# A nanobody interface with a Nitrospirota nucleotidyltransferase domain protein

The starting design is a 124-residue nanobody (VHH) that sits across a helix and nearby loops of a nucleotidyltransferase domain-containing protein from a Nitrospirota bacterium. All structures and outcomes here are computed predictions, untested by experiment.

Target sequence: MATKALKRENRPELRGFVRGVSRDLGDLLEEIILFGSAARGSLKPDSDIDVLVVLKRRSLSSSREVTRLATEMLLRYGRYLSVKIMTRRMFQNLLRLETPFMLNIRRDGKVLWKKG

Starting design: QVQLVESVGGLVQPGDSLRLSCAASGPTSGILLTAWFRQVPGKEREFVSHITILGVALYADSVEGRFTISRDSAKRTVYLQMNTLAPEDTAAYYCAAAGLSGGGLSLRRGIDSWGQGTLVTVSS

Backbone model:
């Protein structure tokens, strides 16, 4: 059975993750961004899929829920989601400072979900 | 601590098949997946395959179609069936287990346990 190297937004583990996080976090969710090799279209079979989750605020319960959903995707689809979680405030601060991480997000990132 | 014991490998001819097993003992309830890696001397350890506790498998491109990973939860054992072996498959094969340590989000990088390795040699 061939491993599907799905193009950026078509991966079932990404769709399931985005759907679950948006459903379960509701108004707390600000944005979900794909980055790294998956966003560049160069994902290898043993690579993690890098995802940034931007929240209005962080809590133990919101972080646990994001982690639970990422683990569910691993178990169901066999692919790790390497998830970074930050607040909108931290996201904007890192963007303003032009950290190497945020420059990579600007260059390669693909918005998977954004609050309207 | 989780302990992983690989079966004895072997010396085989090109085109042969070989089945490796990895038996887990100890506190195994936290394992989420079991993986196989291999290493040729002088090279980095290479991912071969893994299988989750729900039976979902993933393979490196170099072995897909020839190798099959499977699990027997009752025996706490994971198998790697290696078919159509070629000289480039010669390596030390390592079983590995990953669990919830490190937050679950980087499970491949958070391997908790390694076996001692077993040598598979495919003659040229």
């Amino acid at each position: 059975m061939a491993t599907k190297a799905l193009k950026r937004e078509n991966r079932p583990e990404l769709r399931g993750f985005v759907r679950g996080v948006s459903r379960d976090l509701g108004d707390l969710l600000e944005e979900i961004i794909l980055f790294g090799s998956a966003a560049r279209g160069s994902l290898k079979p043993d690579s993690d899929i890098d995802v940034l989750v931007v929240l209005k605020r962080r809590s133990l319960s919101s972080s646990r829920e994001v982690t639970r959903l990422a683990t569910e995707m691993l178990l169901r689809y066999g692919r790790y989601l390497s998830v970074k979680i930050m607040t909108r405030r931290m996201f904007q601060n890192l963007l303003r400072l032009e950290t190497p991480f945020m420059l990579n997000i600007r260059r390669d990132g693909k918005v998977l979900w954004k609050k309207g | 601590q989780v302990q992983l014991v690989e079966s004895v490998g072997g010396l085989v001819q090109p085109g042969d098949s070989l089945r490796l097993s990895c038996a887990a003992s100890g506190p195994t309830s936290g394992i989420l997946l079991t993986a196989w890696f291999r290493q040729v001397p002088g090279k980095e350890r290479e991912f071969v395959s893994h299988i989750t506790i729900l039976g979902v498998a993933l393979y490196a491109d170099s072995v897909e179609g020839r190798f099959t990973i499977s699990r027997d939860s009752a025996k706490r054992t994971v198998y790697l069936q290696m078919n159509t072996l070629a000289p480039e498959d010669t390596a030390a094969y390592y079983c590995a287990a990953a669990g919830l340590s490190g937050g679950g989000l980087s499970l491949r990088r958070g391997i908790d346990s390694w076996g001692q390795g077993t040598l598979v040699t495919v003659s040229s």

Numbering is sequential along each chain and follows no antibody scheme. Binder L32, T52, I53 and L54 gather around L75 of the target helix, while binder L33 spans target L74 and Y80, and binder V56 rests on target R76 and Y77. In the target loops, binder H50 hydrogen-bonds to the G78 backbone and binder L107 meets Y80. Framework residues F47 and D61 contact target D46 and P45, respectively, and binder R108 forms a salt bridge with D46.

## Binder loops facing target L74, L75 and Y80

Relative to the parent sequence, meaning the best design so far, T52->Y in CDR2 with R108->L in CDR3 greatly weakens the predicted association. T52 lies against target L75 and hydrogen-bonds to its backbone. Tyrosine may be too large there, and leucine cannot keep the salt bridge to target D46. The variant has no reliable pose, and either mutation could be responsible.

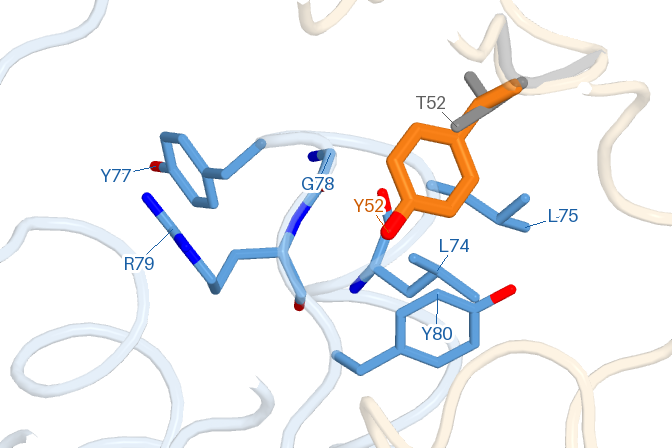
T52->Y is overlaid on the parent pose near target L75 and G78, with the old side chain gray, the new one orange and target residues blue. These views use one predicted model apiece and draw its polar contacts as dashes; the description keeps to bonds found in a majority of the models.

Placing T52->N and V56->T in CDR2 and G103->F in CDR3 shifts modelled binding very unfavorably. No dependable placement emerges. The CDR2 mutations put more polar groups where the parent packs against target L75, R76 and Y77, which may be costly, while phenylalanine adds bulk at a position with no steady contact.

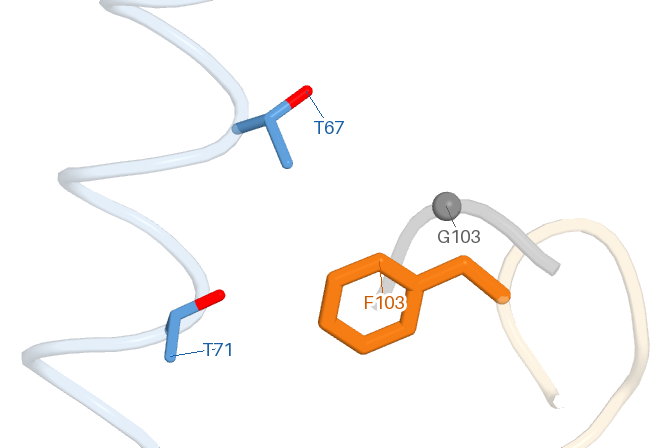
G103->F is overlaid on the parent pose near target T67 and T71.

The effect of I53->R and L54->V in CDR2 with L107->H in CDR3 is to reduce predicted binding. The original side chains give nonpolar cover to target L75 and Y80. Charged, shorter or more polar replacements plausibly cover them less well, although the new pose is too uncertain to show this.

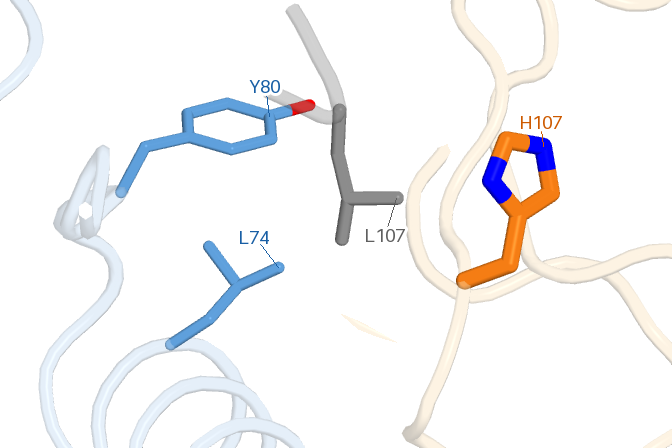
L107->H is overlaid on the parent pose beside target L74 and Y80.

The single CDR1 mutation L33->F is predicted to reduce affinity sharply. Leucine fits against target L74 and Y80, whereas the phenylalanine variant finds no convincing orientation. Both residues are hydrophobic, so shape or size is the likelier problem.

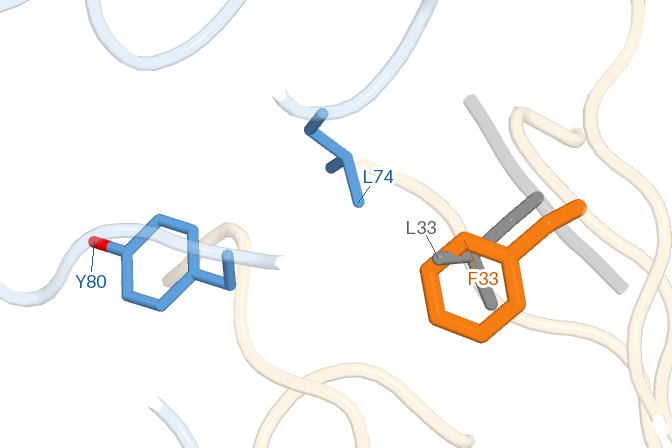
L33->F is shown with target L74 and Y80.

In the variant combining L33->M, L54->N and L107->I, one mutation in each CDR, computed recognition is far poorer. The parent leucines contact target L74, L75 and Y80, and their replacements cannot be placed reliably. Leucine's particular shape may matter, as may putting a polar amide beside target L75.

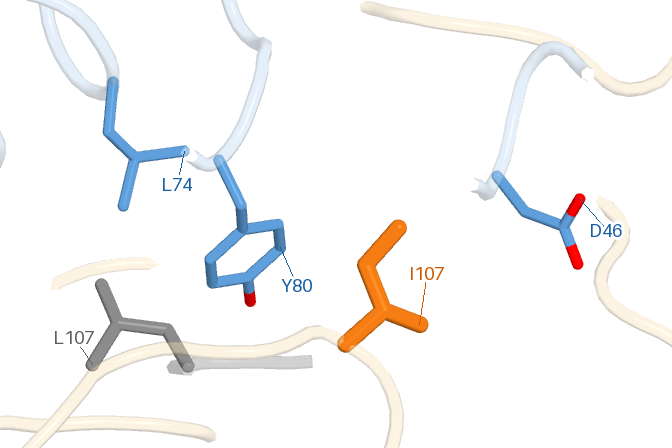
L107->I is overlaid on the parent pose near target D46, L74 and Y80.

L33->I with the CDR3 mutations A98->L and R109->L greatly weakens the modelled association. In the parent, A98 only grazes target Y80 and R109 only grazes target S82. Altered branching at position 33 and extra bulk at 98 could crowd Y80, but there is no trustworthy pose to confirm it.

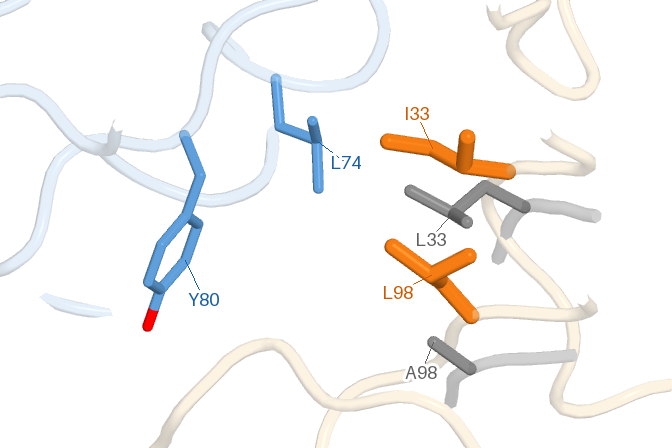
L33->I and A98->L are shown with target L74 and Y80.

## CDR2 and the target loop around G78

L58->R in CDR2, placed in the still unchanged starting sequence, favorably shifts predicted binding. Leucine only brushes target P45, G78 and R79. Arginine lies along G78 and R79 and hydrogen-bonds to the backbone of target Y77, gains that apparently outweigh the nearby positive charge of R79. This variant becomes the parent sequence.

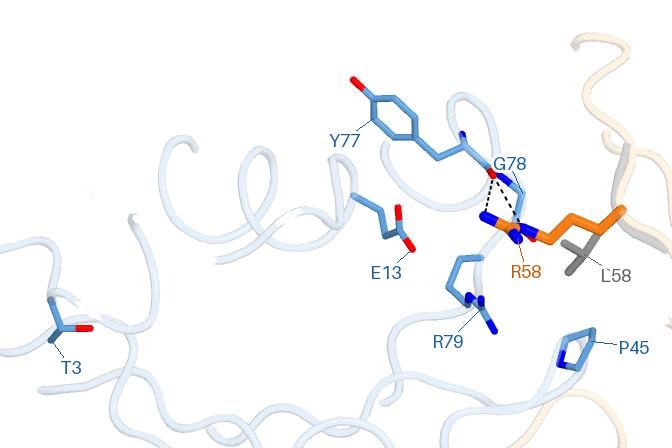
L58->R is shown with target E13, P45, Y77, G78 and R79.

What T52->L with the CDR3 mutation G102->M does to computed binding is reduce it severely. The bound arrangement becomes unresolved. G102 has no steady contact to lose, but leucine lacks the threonine hydroxyl, a likely partner for the target L75 backbone. Lost glycine flexibility could also contribute.

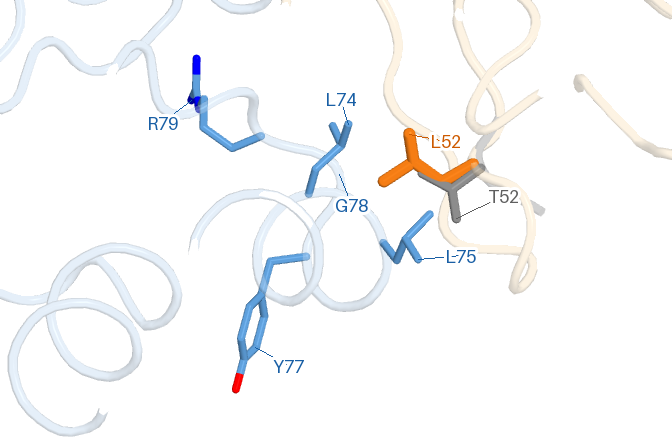
T52->L is overlaid on the parent pose near target L74, L75 and G78.

R58->K alone is predicted to reduce affinity. Lysine stays against target G78 and near the charge of R79, but loses the packing on R79 and the hydrogen bond to target Y77. New contacts from binder L105 to target Y80 and binder S106 to target D48 do not compensate. Positive charge alone therefore seems insufficient here.

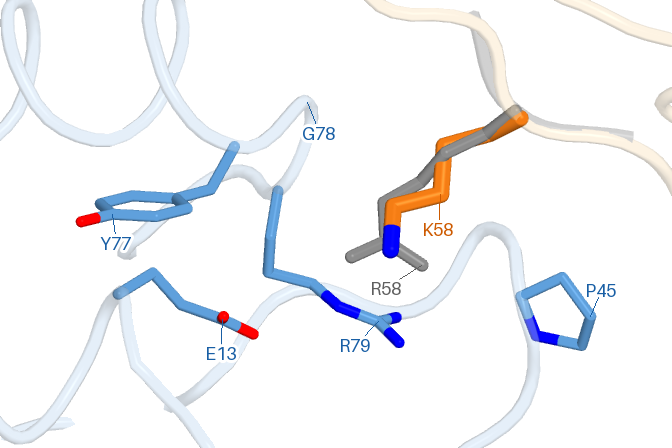
R58->K is shown with target Y77, G78 and R79.

## CDR3 and neighboring contacts

In the CDR3 variant carrying G103->D and S106->T, predicted recognition is poorer. Position 103 makes no steady contact before or after, and threonine loses only serine's glancing touch on target D48. These contacts do not explain the decline.

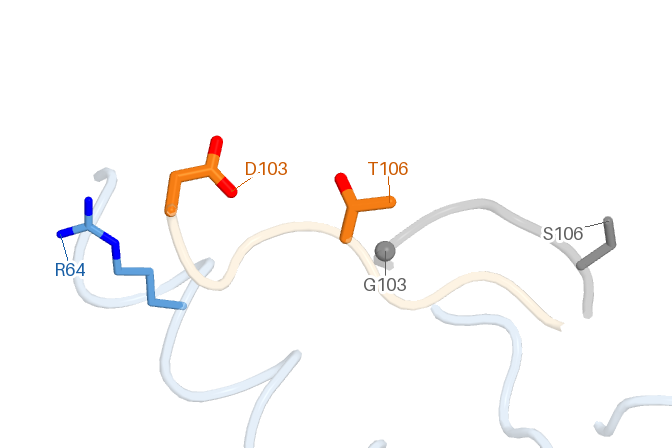
S106->T and G103->D are shown with target R64, with the parent overlaid on the new pose.

L32->M in CDR1 with S106->N and L107->A in CDR3 weakens the computed association. Methionine keeps the contacts that L32 makes in this parent with target T71 and L75. Both CDR3 positions lose their faint contact with target D48, and binder I53 no longer packs against L75, suggesting a looser hold on the helix.

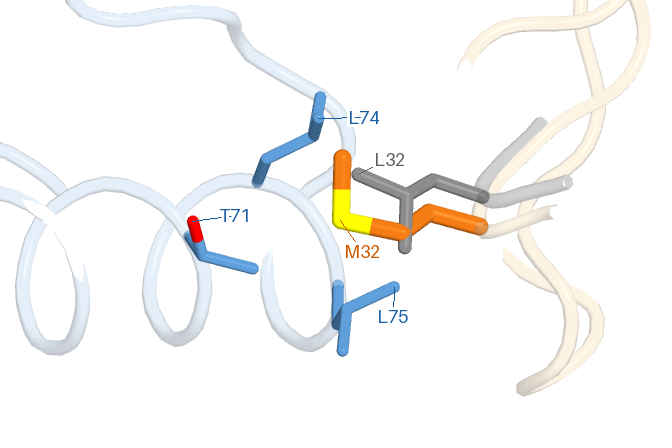
L32->M is shown with target T71, L74 and L75.

Introducing T52->P, G103->R and S106->N shifts predicted binding very unfavorably. The variant adopts no well-defined pose. Positions 103 and 106 contribute little direct contact in the parent, whereas proline at 52 cannot donate a hydrogen bond to target L75 and may distort CDR2.

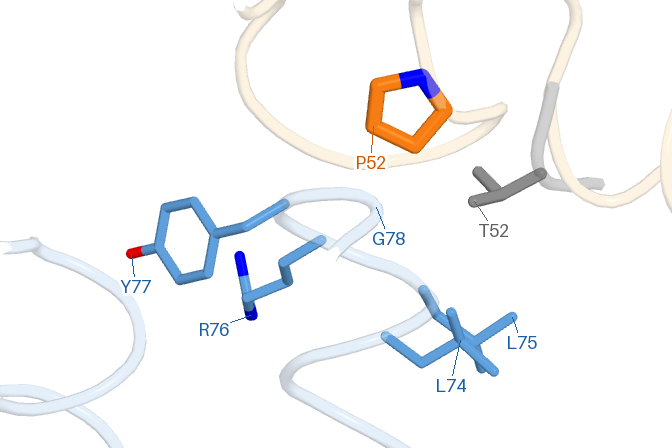
T52->P is shown with target L74, L75, R76, Y77 and G78.

The effect of V56->A in CDR2 with L105->A in CDR3 is to improve modelled binding. A56 keeps contact with target Y77 but not R76, position 105 moves from target K84 to S82, and binder L33 releases target L74. Smaller side chains may let the loops settle more easily, although the contacts give no clear explanation. Both mutations join R58 in the parent sequence.

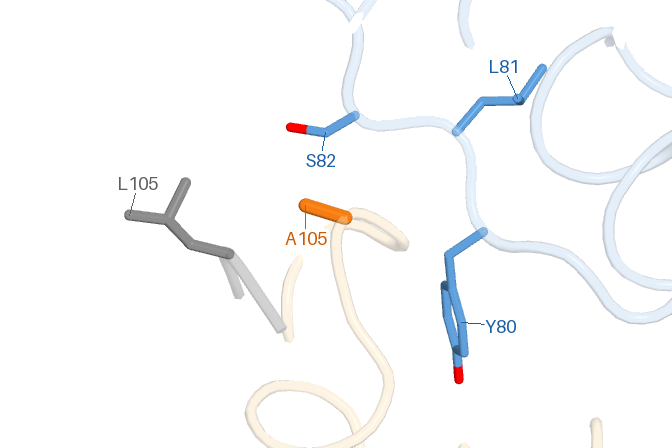
L105->A is shown with target Y80, L81 and S82, with the previous parent overlaid on the new pose.

The reversion R58->L, together with G104->S and A105->F in CDR3, is predicted to reduce affinity. In this parent, R58 forms a salt bridge with target E13 and hydrogen-bonds to the target Y77 and G78 backbones. Leucine retains only the packing on G78 and R79, which may account for part of the loss. S104 has no steady partner, F105 trades target S82 for marginal contact with D48 and Y80, and binder I53 leaves target L75.

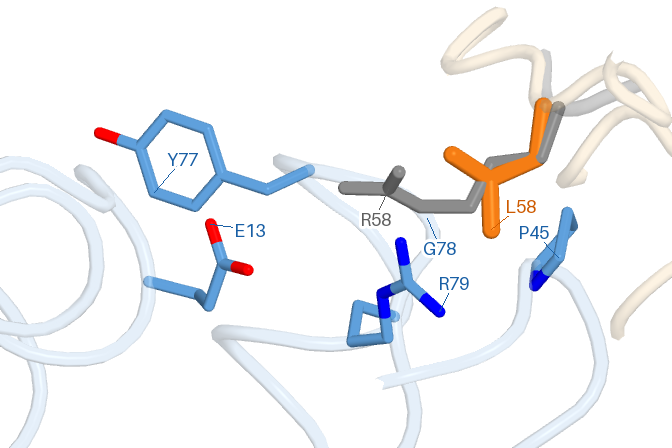
R58->L is shown with target E13, Y77, G78 and R79.

With S101->L and L107->V in CDR3, computed recognition is poorer. Position 101 remains without a steady partner, and the shorter V107 only skims target L74 and Y80. Binder G104 gains a backbone hydrogen bond to Y80, but binder L33 and I53 lose their packing on target Y80 and L75, respectively, which points to a less snug hydrophobic fit.

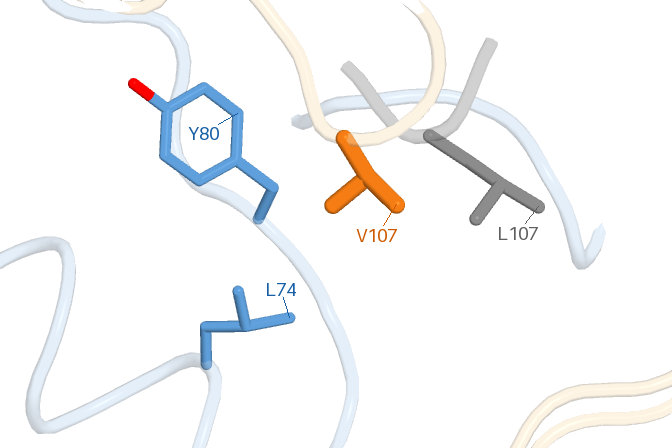
L107->V is shown with target L74 and Y80.

L54->V with the CDR3 mutations L100->A and L107->V greatly weakens the predicted association. V54 still meets target L75, but A100 loses a light touch on target T71 and V107 scarcely reaches target Y80. Binder R58 also loses its hydrogen bond to target Y77. Shortening these side chains together may have a cumulative cost.

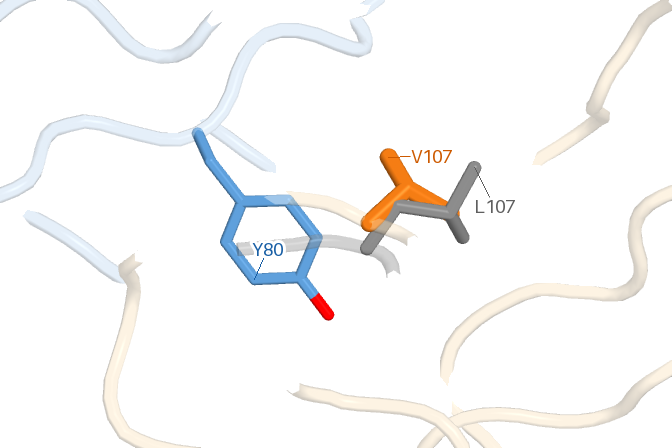
L107->V is shown beside target Y80.

## The interface across the CDRs

S29->F in CDR1, R58->M in CDR2 and D112->V in CDR3 together shift modelled binding favorably. Methionine gives up arginine's polar bonds and rests against target P45 and G78, removing a like charge beside target R79. Binder G99 gains a backbone hydrogen bond to target Y80. Positions 29 and 112 have no steady contact before or after but could influence loop shape, so no single mutation can be credited. All three enter the parent sequence.

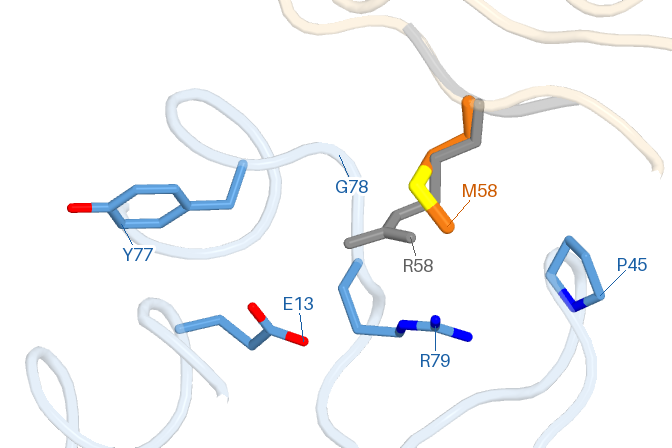
R58->M is shown with target P45, G78 and R79.

What I53->V and A56->H in CDR2 with G104->L in CDR3 do to predicted binding is reduce it severely. V53 hardly reaches target L75, while H56 contacts target R76 and Y77, as alanine does in this parent. Unlike glycine, L104 brushes the target helix, Y80 and L81. Its bulk may displace CDR3, since binder G99 loses its bond to Y80 and binder L100 its packing on target T71.

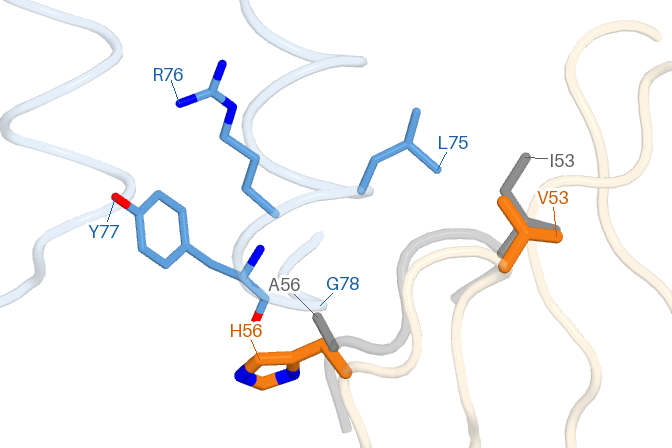
A56->H and I53->V are shown with target L75, R76 and Y77.

S101->L with L107->V, now in the M58 parent, is predicted to reduce affinity sharply. Position 101 still lacks steady contact, and V107 keeps contact with target Y80. However, the nanobody shifts, losing the bond from binder G99 to Y80 and the packing of binder S106 on target D48. The cost appears to lie in how CDR3 is seated.

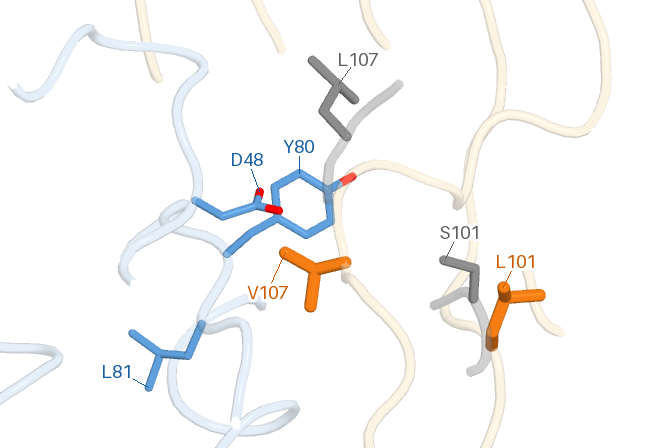
L107->V and S101->L are shown with target D48, Y80 and L81, with the parent overlaid on the new pose.

## The whole binding surface

The best design carries S29->F, V56->A, L58->M, L105->A and D112->V. It is predicted to bind far better than the starting design, through a well-defined interface.

Final design: QVQLVESVGGLVQPGDSLRLSCAASGPTFGILLTAWFRQVPGKEREFVSHITILGAAMYADSVEGRFTISRDSAKRTVYLQMNTLAPEDTAAYYCAAAGLSGGGASLRRGIVSWGQGTLVTVSS

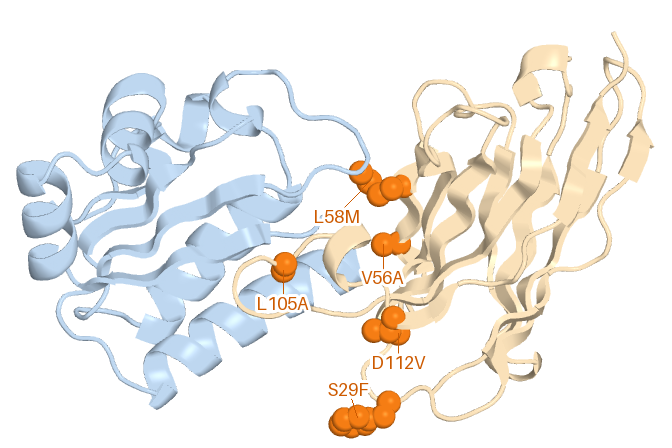
The final complex has the target in pale blue and the binder in pale orange, with side chains that differ from the start as orange spheres.

The predictions favor aliphatic cover over target L74, L75 and Y80, supplied by binder L32, L33, I53, L54, L100 and L107. Polar anchors surround this patch: binder T52 and H50 bond to the target L75 and G78 backbones, the binder G99 backbone bonds to target Y80, and binder R108 pairs with target D46. Alanine is favored at binder positions 56 and 105, as a pair. At binder position 58, long side chains suit the target G78 loop: arginine outperforms leucine and lysine, and methionine belongs to the best combination.

The predictions disfavor phenylalanine at binder position 33. They also disfavor every variant that replaces binder L33, T52, I53, L54 or L107, or a CDR3 glycine at 102 to 104, although most of that evidence comes from combined mutations. Overall, they favor preserving the close fit around target L75 and Y80 while adjusting the side chains at its edges.